# Fitting a nanobody to the helical face of an Hpt domain

The site on this Hpt domain-containing protein, from a Bacteroidota bacterium, poses a problem of mixed chemistry. Its helices present aromatic rings and methionine beside histidine, lysine, arginine and glutamate, so a binder must cover oily surface while accommodating nearby charges.

Target sequence: MSLPRKSRKGYYDLKYVLQVAGTDEGFVLEMVKYFVQNTPVVLQRLKKYCREENWNDLAAEAHKFAPGLSFLGITVLEEKIRRVEDCATEGARHESLPRLVEEIDKTGNEVVNVLKQDFSLE

Starting nanobody (VHH): QVQLVESGGGLVQPGGRLRLSCAASGFINLYANYQWYRQSPGTERELVAAILGFFGFTDYGDSVKGRFTISRDNAKTTVYLEMNSLKPEDTATYYCSAFDLLPYYWGRGTQVTVSS

Structure prediction before any mutation:
Amino acid sequence: MSLPRKSRKGYYDLKYVLQVAGTDEGFVLEMVKYFVQNTPVVLQRLKKYCREENWNDLAAEAHKFAPGLSFLGITVLEEKIRRVEDCATEGARHESLPRLVEEIDKTGNEVVNVLKQDFSLE
Amino acid sequence: QVQLVESGGGLVQPGGRLRLSCAASGFINLYANYQWYRQSPGTERELVAAILGFFGFTDYGDSVKGRFTISRDNAKTTVYLEMNSLKPEDTATYYCSAFDLLPYYWGRGTQVTVSS
């Protein structure tokens, strides 16, 4: 009955999820599973759109991903994804974007691995 | 910077229907999570419905499942709560809330009274 609530270093914090889910552990687990399954695809798209200088799709992907990060309390990525969205929305090449996207990819994969471990997912 | 305004409340007879609206202004992400909560005097605030934008999930409180439906008009950043088969125990102040990269935002509430 004791789902993990919080990781160290801001990799996740379920306080907001629990405000919605209450004691529904199945609902929490479904959200974590979805995030774990979907995030690698999101990270690949971010890298692809950045490399292609497809600023519209980069901004749209970041825009969609950001609320998932915030709801799961993934504070290590919140400001970086916000920055990617802002820069891409400006519609011009920004020197920091490739590095920001690489950092998001690395940290995002770390978060996925921690969630898999903490929630016993494969 | 973000404001949520609920509307659509009122007095309705048992078995009736209402549609609540939550209009968002300011910088709210279209994939933000939205919730409806309700509270009667002397009780704890209760989750009624949630629409979780990134996840694509909806969730409902047990007492309203099958009777209430949450939905969203992405083009207008408006969230709705369709309430059917209303009962006296649904009488409460209904609050809209939203969550994205910013803290939770709350509206001021709209009153729903179900009485004959």

Nothing here is measured: all structures and outcomes are computed predictions. Numbering is sequential along each chain, and residues belong to the binder unless labelled as the target's. Each candidate is made from the working design, the best so far, and replaces it only if predicted to bind better.

1. Tyr31Ser+Leu102Val+Tyr104Arg gives a loss in predicted affinity. In the working design, Tyr31 of CDR1 rests against target His63 and Lys64, while in CDR3 Leu102 grazes target Arg82 and Tyr104 meets target Tyr16. The candidate has no reliable placement. Removing the rings may cost packing, but the substitutions cannot be judged separately.

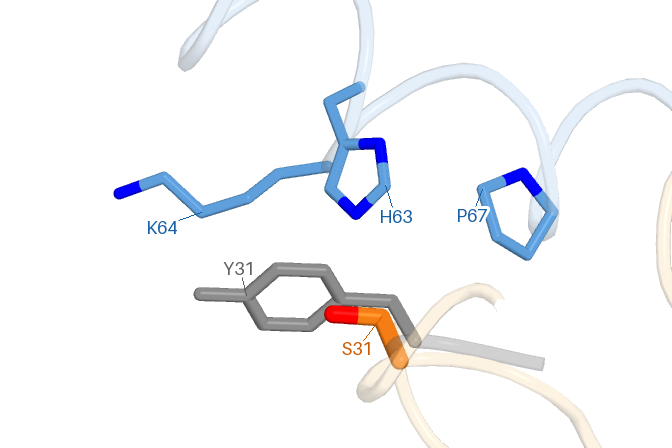
Tyr31Ser near target His63, Lys64 and Pro67, with the old side chain gray, the new one orange and target residues blue. These views use one predicted model apiece and draw its polar contacts as dashes; the text follows the consensus of the predictions, so the two can differ.

2. The thing to know about Phe99Ser is that it greatly weakens the predicted interaction. Phe99 in CDR3 lies against target Tyr16, Ser70 and Phe71, and with serine the complex cannot be modelled with confidence. A small hydroxyl side chain probably leaves this aromatic patch uncovered.

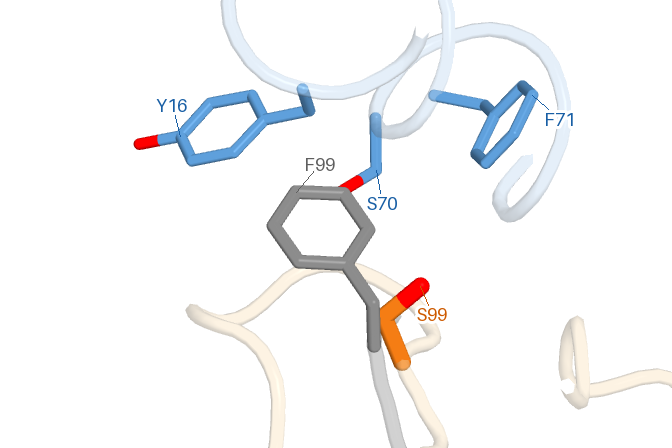
Phe99Ser beside target Tyr16, Ser70 and Phe71.

3. The binder is changed by Tyr31Glu+Leu101Arg+Leu102Trp, and enhanced binding is predicted. Glu31 gives up target His63 but stays against target Lys64, a suitable neighbour for an acid. Arg101 loses leucine's contact with target Ala66 and remains beside target Arg82 despite their like charges. Trp102 reaches target Tyr16, whose backbone now hydrogen-bonds to Tyr104. No single substitution can be credited, and all three enter the working design.

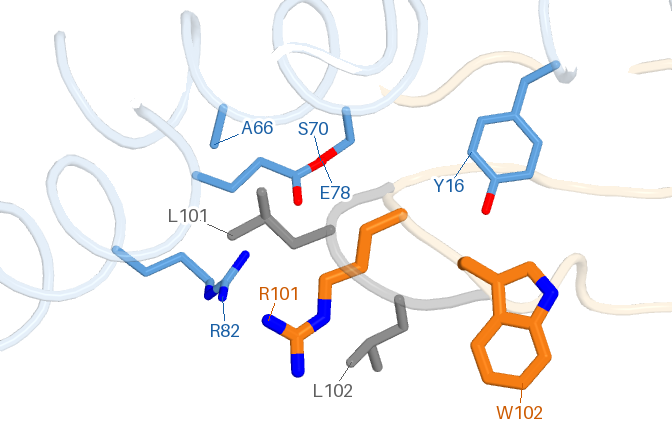
Leu101Arg and Leu102Trp near target Tyr16, Ala66 and Arg82.

4. What Asn29Ser+Phe55Met+Phe57Arg does to predicted binding is reduce it sharply. Asn29 in CDR1 hydrogen-bonds to target His63. In CDR2, Phe55 nestles among target Met31, Tyr34, Gly68, Phe71 and Leu72, and Phe57 covers target Phe27, Glu30, Met31 and Tyr34. No dependable arrangement emerges for the candidate, plausibly because both rings leave a largely hydrophobic surface.

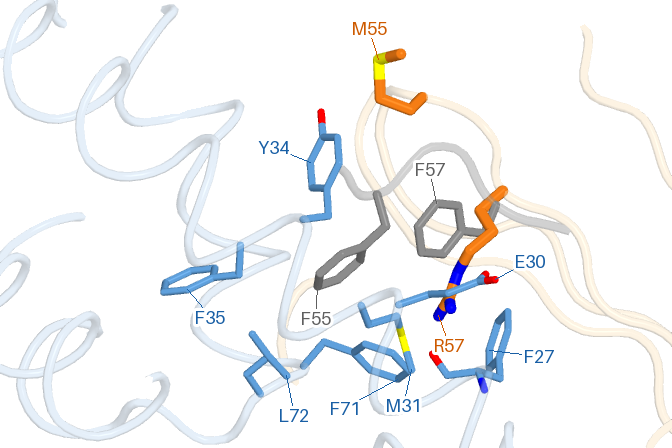
Phe55Met and Phe57Arg, overlaid on the earlier pose, near target Phe27, Met31, Tyr34 and Phe71.

5. Between the working design and Glu31Asp+Leu52Gln+Phe54Tyr, the better predicted binder is the working design, by far. In CDR2, Leu52 touches target Phe27 and Phe71, and Phe54 touches target Tyr34, Phe65 and Gly68. The candidate puts polar groups in both places and shortens the acid beside target Lys64. Its placement is uncertain, so a penalty for burying polar atoms is only an inference.

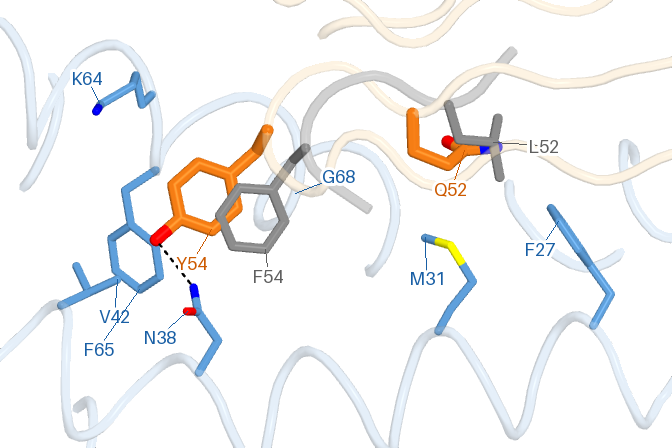
Phe54Tyr and Leu52Gln near target Phe27, Met31, Phe65 and Gly68.

6. Trp102Gly leaves predicted affinity about level. Glycine only brushes target Tyr16, where tryptophan made full contact, and Arg101 slips off target Arg82. The large ring therefore seems dispensable in this design, though without a gain the working design keeps it.

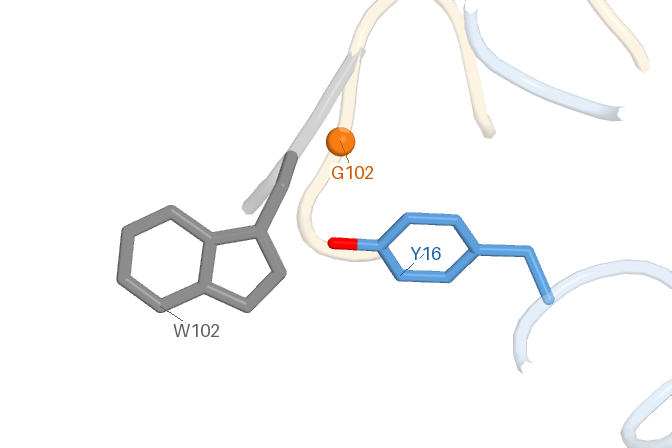
Trp102Gly beside target Tyr16.

7. Ala50Ser+Phe57Leu+Asp59Ser, all in CDR2, weakens the modelled interaction. Ser50, like alanine, hardly reaches target Val20. Ser59 stays against target Phe27 and removes a like-charge pairing with target Asp24. Leu57 retains target Phe27, Glu30 and Met31 but loses target Tyr34, and framework Tyr37 loses its hydrogen bond to the backbone of target Gln19. These losses may outweigh the electrostatic relief.

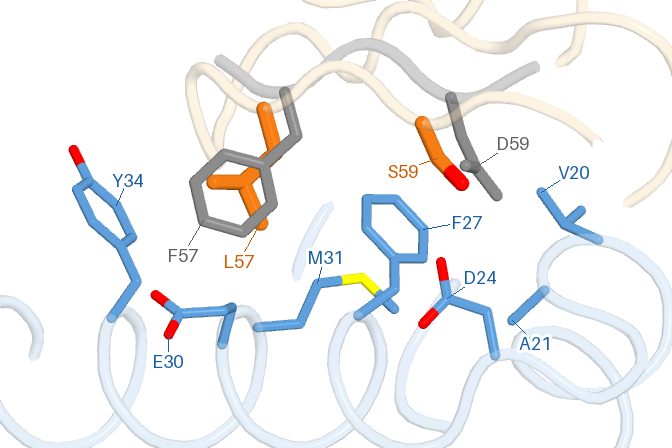
Phe57Leu and Asp59Ser near target Asp24, Phe27, Met31 and Tyr34.

8. With Leu52Arg+Phe57Gln+Tyr104Glu, severe impairment of binding is predicted. Charged or polar groups replace the hydrophobic side chains around target Phe27, as well as the tyrosine that hydrogen-bonds to target Tyr16 and Gln19. The candidate finds no convincing fit, and any of these changes could be responsible.

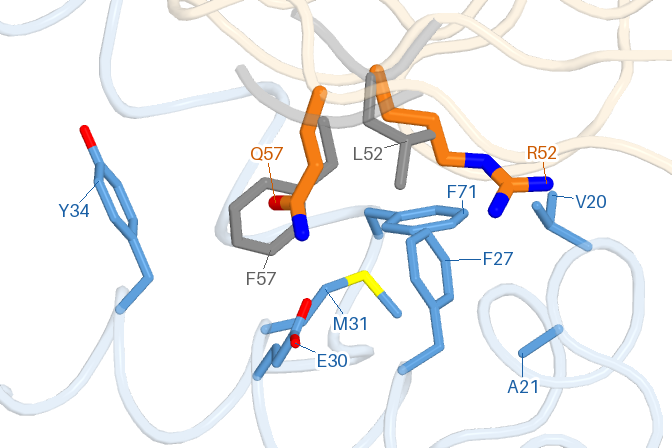
Leu52Arg and Phe57Gln, overlaid on the earlier pose, near target Phe27, Met31 and Phe71.

9. Phe54Gly+Phe55Val+Asp100Asn greatly reduces computed binding. Asp100 in CDR3 only skims target Pro67 and Ser70, whereas the phenylalanines fill the space around target Tyr34 and Gly68. The new contacts cannot be read reliably, but lost CDR2 bulk is the likelier cause.

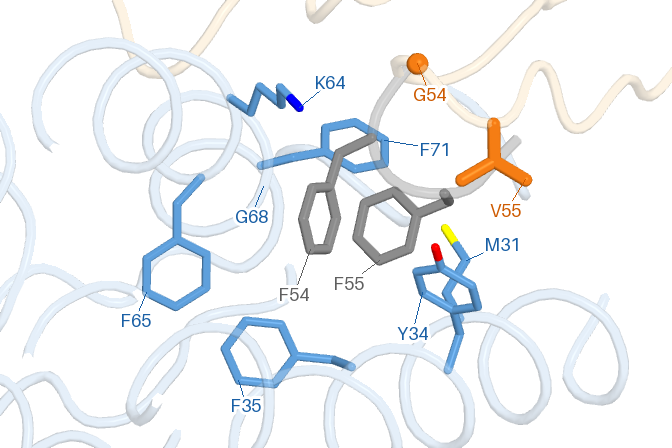
Phe55Val and Phe54Gly, overlaid on the earlier pose, near target Tyr34, Phe65 and Gly68.

10. Set against Phe57Arg, the working design is much the better predicted binder. This substitution from candidate 4 is enough alone to leave the complex without a trustworthy model. Although target Glu30 offers an opposite charge, arginine apparently cannot replace a ring lying across target Phe27, Met31 and Tyr34.

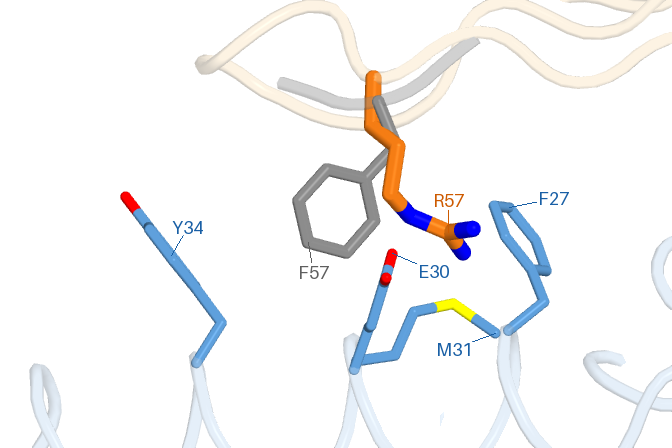
Phe57Arg, overlaid on the earlier pose, beside target Phe27, Glu30, Met31 and Tyr34.

11. Phe55Met brings a large loss in predicted affinity. This part of candidate 4 also makes the placement unreliable on its own. Methionine is hydrophobic too, so the recess lined by target Met31, Tyr34, Phe71 and Leu72 seems to need phenylalanine's particular shape.

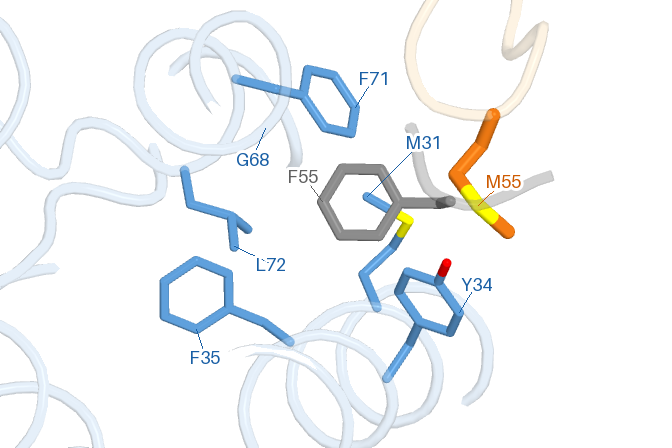
Phe55Met among target Met31, Tyr34, Phe71 and Leu72.

12. Ala32Trp+Phe55Tyr+Phe57Lys strongly weakens the predicted interaction. It adds bulk in CDR1 where alanine just reaches target Pro67, a hydroxyl in the nonpolar recess, and a charge over target Phe27. With no credible complex to inspect, crowding and buried polarity both remain possible explanations.

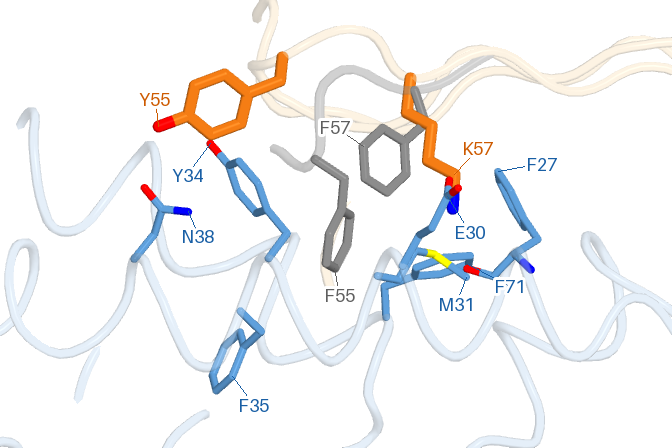
Phe55Tyr and Phe57Lys, overlaid on the earlier pose, near target Phe27, Met31, Tyr34 and Phe71.

13. The binder is changed by Asn33Leu, and a large enhancement of binding is predicted. In CDR1, asparagine touched target Phe71, while leucine spans target Phe27 and Phe71. Replacing an amide with hydrocarbon probably suits these rings. The nanobody also shifts: Ala50 and framework Leu47 gain target Phe27, and Tyr37 trades its hydrogen bond to target Gln19 for contact with target Gly22. Gln35 and Leu47 leave target Val20. Leu33 joins the working design.

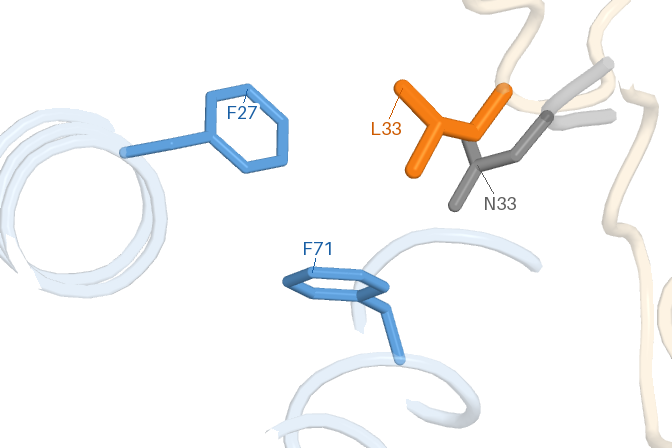
Asn33Leu beside target Phe27 and Phe71.

14. What Leu52Ile does to predicted binding is lower it steeply. Both isomers touch target Met31, so the local contact does not explain the drop. Elsewhere, Leu33 loses target Phe27, Tyr37 loses target Gly22, and Phe55 exchanges target Val42 for target Phe35. Isoleucine's branching near the backbone may disturb how CDR2 sits.

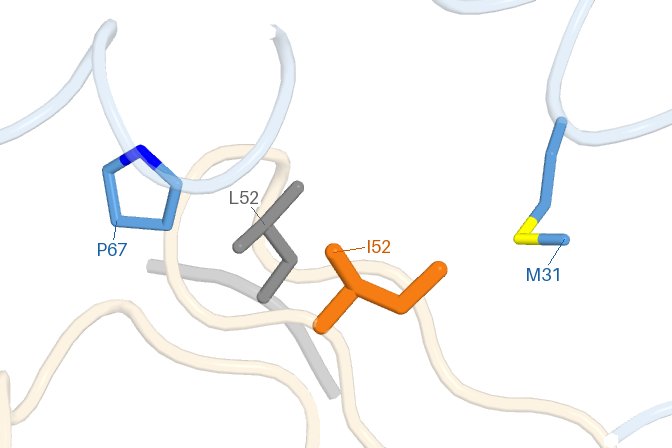
Leu52Ile near target Met31 and Pro67.

15. Of the working design and Asn29Ser+Gln35Val+Arg101Glu, the working design is expected to bind better. Glu101 turns a like-charge pairing into a salt bridge with target Arg82, but Ser29 loses the hydrogen bond to target His63, and position 35 stays marginal. The binder moves, taking Glu31 off target Lys64 and Leu33 off target Phe27. An attractive charge pair does not guarantee a better interface.

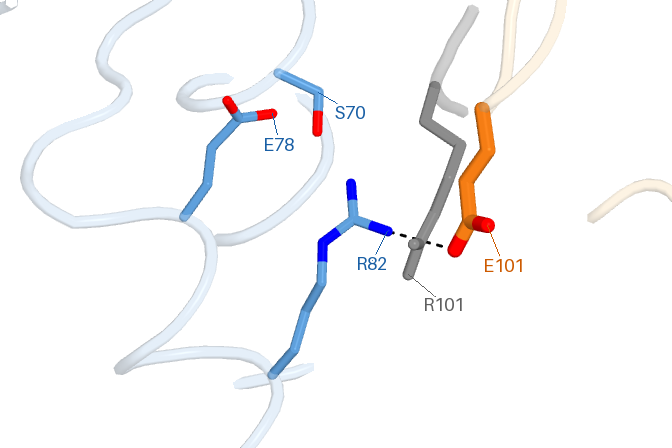
Arg101Glu near target Ser70, Glu78 and Arg82.

16. Glu31Ala+Phe99Asn+Tyr104Gly yields a large loss in computed affinity. It removes side chains that meet target His63 and Lys64, Ser70 and Phe71, and Val20, respectively, and no binding mode stands out. The result echoes Phe99Ser, although here the cause is not isolated.

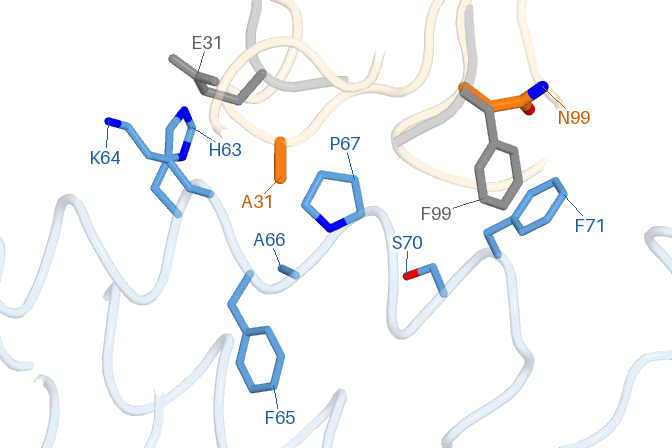
Phe99Asn and Glu31Ala, overlaid on the earlier pose, near target His63, Lys64, Ser70 and Phe71.

17. Glu31Arg+Asp100Tyr+Tyr104Trp greatly weakens the modelled interaction. Asp100 now forms a salt bridge with target Arg82, which tyrosine cannot reproduce. Arg31 brings positive charge toward target Lys64, and Trp104 enlarges the ring beside target Val20. The candidate's position is unresolved, leaving poorer charge matching a plausible but untested cause.

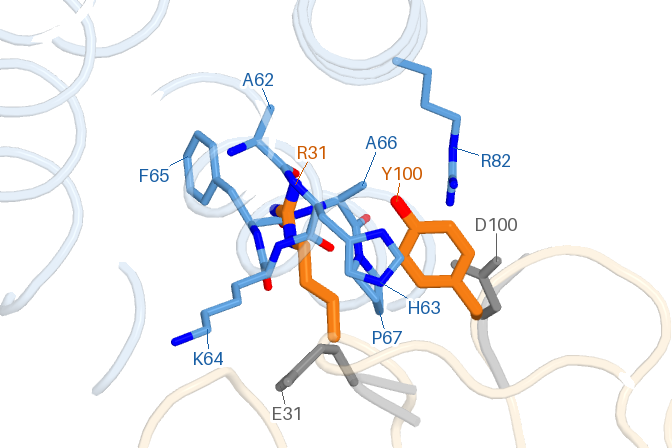
Glu31Arg and Asp100Tyr, overlaid on the earlier pose, near target His63, Lys64 and Arg82.

The best design overall is candidate 13, which carries Tyr31Glu+Asn33Leu+Leu101Arg+Leu102Trp. Its interface is modelled with confidence, and it is predicted to bind far better than the starting nanobody.

Final sequence: QVQLVESGGGLVQPGGRLRLSCAASGFINLEALYQWYRQSPGTERELVAAILGFFGFTDYGDSVKGRFTISRDNAKTTVYLEMNSLKPEDTATYYCSAFDRWPYYWGRGTQVTVSS

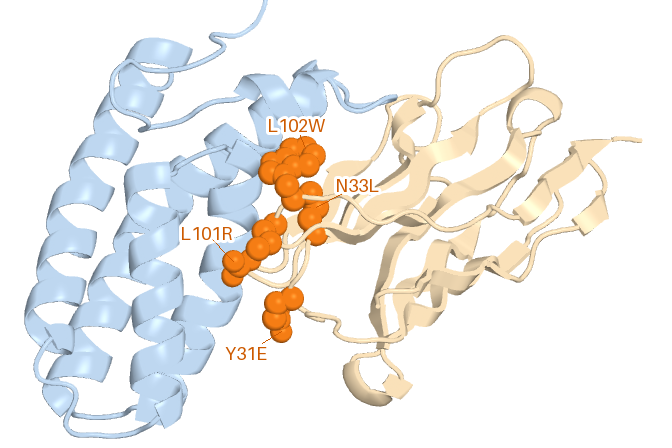
The final complex, with the target pale blue, the binder pale orange and side chains that differ from the start as orange spheres.

For this target, the predictions favor well-fitted hydrophobic side chains across target Phe27, Met31, Tyr34 and Phe71. Single substitutions support leucine at binder positions 33 and 52 and phenylalanine at 55, 57 and 99. Phe54, against target Phe65, also looks worth keeping, though it is only changed in combination.

Around that core, the predictions lean toward Asn29 hydrogen-bonding to target His63, Glu31 beside target Lys64, and Asp100 paired with target Arg82, all on evidence from combined changes. Position 102 appears tolerant. They disfavor shrinking the central rings, introducing charge or polarity in their place, and assuming that similar hydrophobic residues are interchangeable.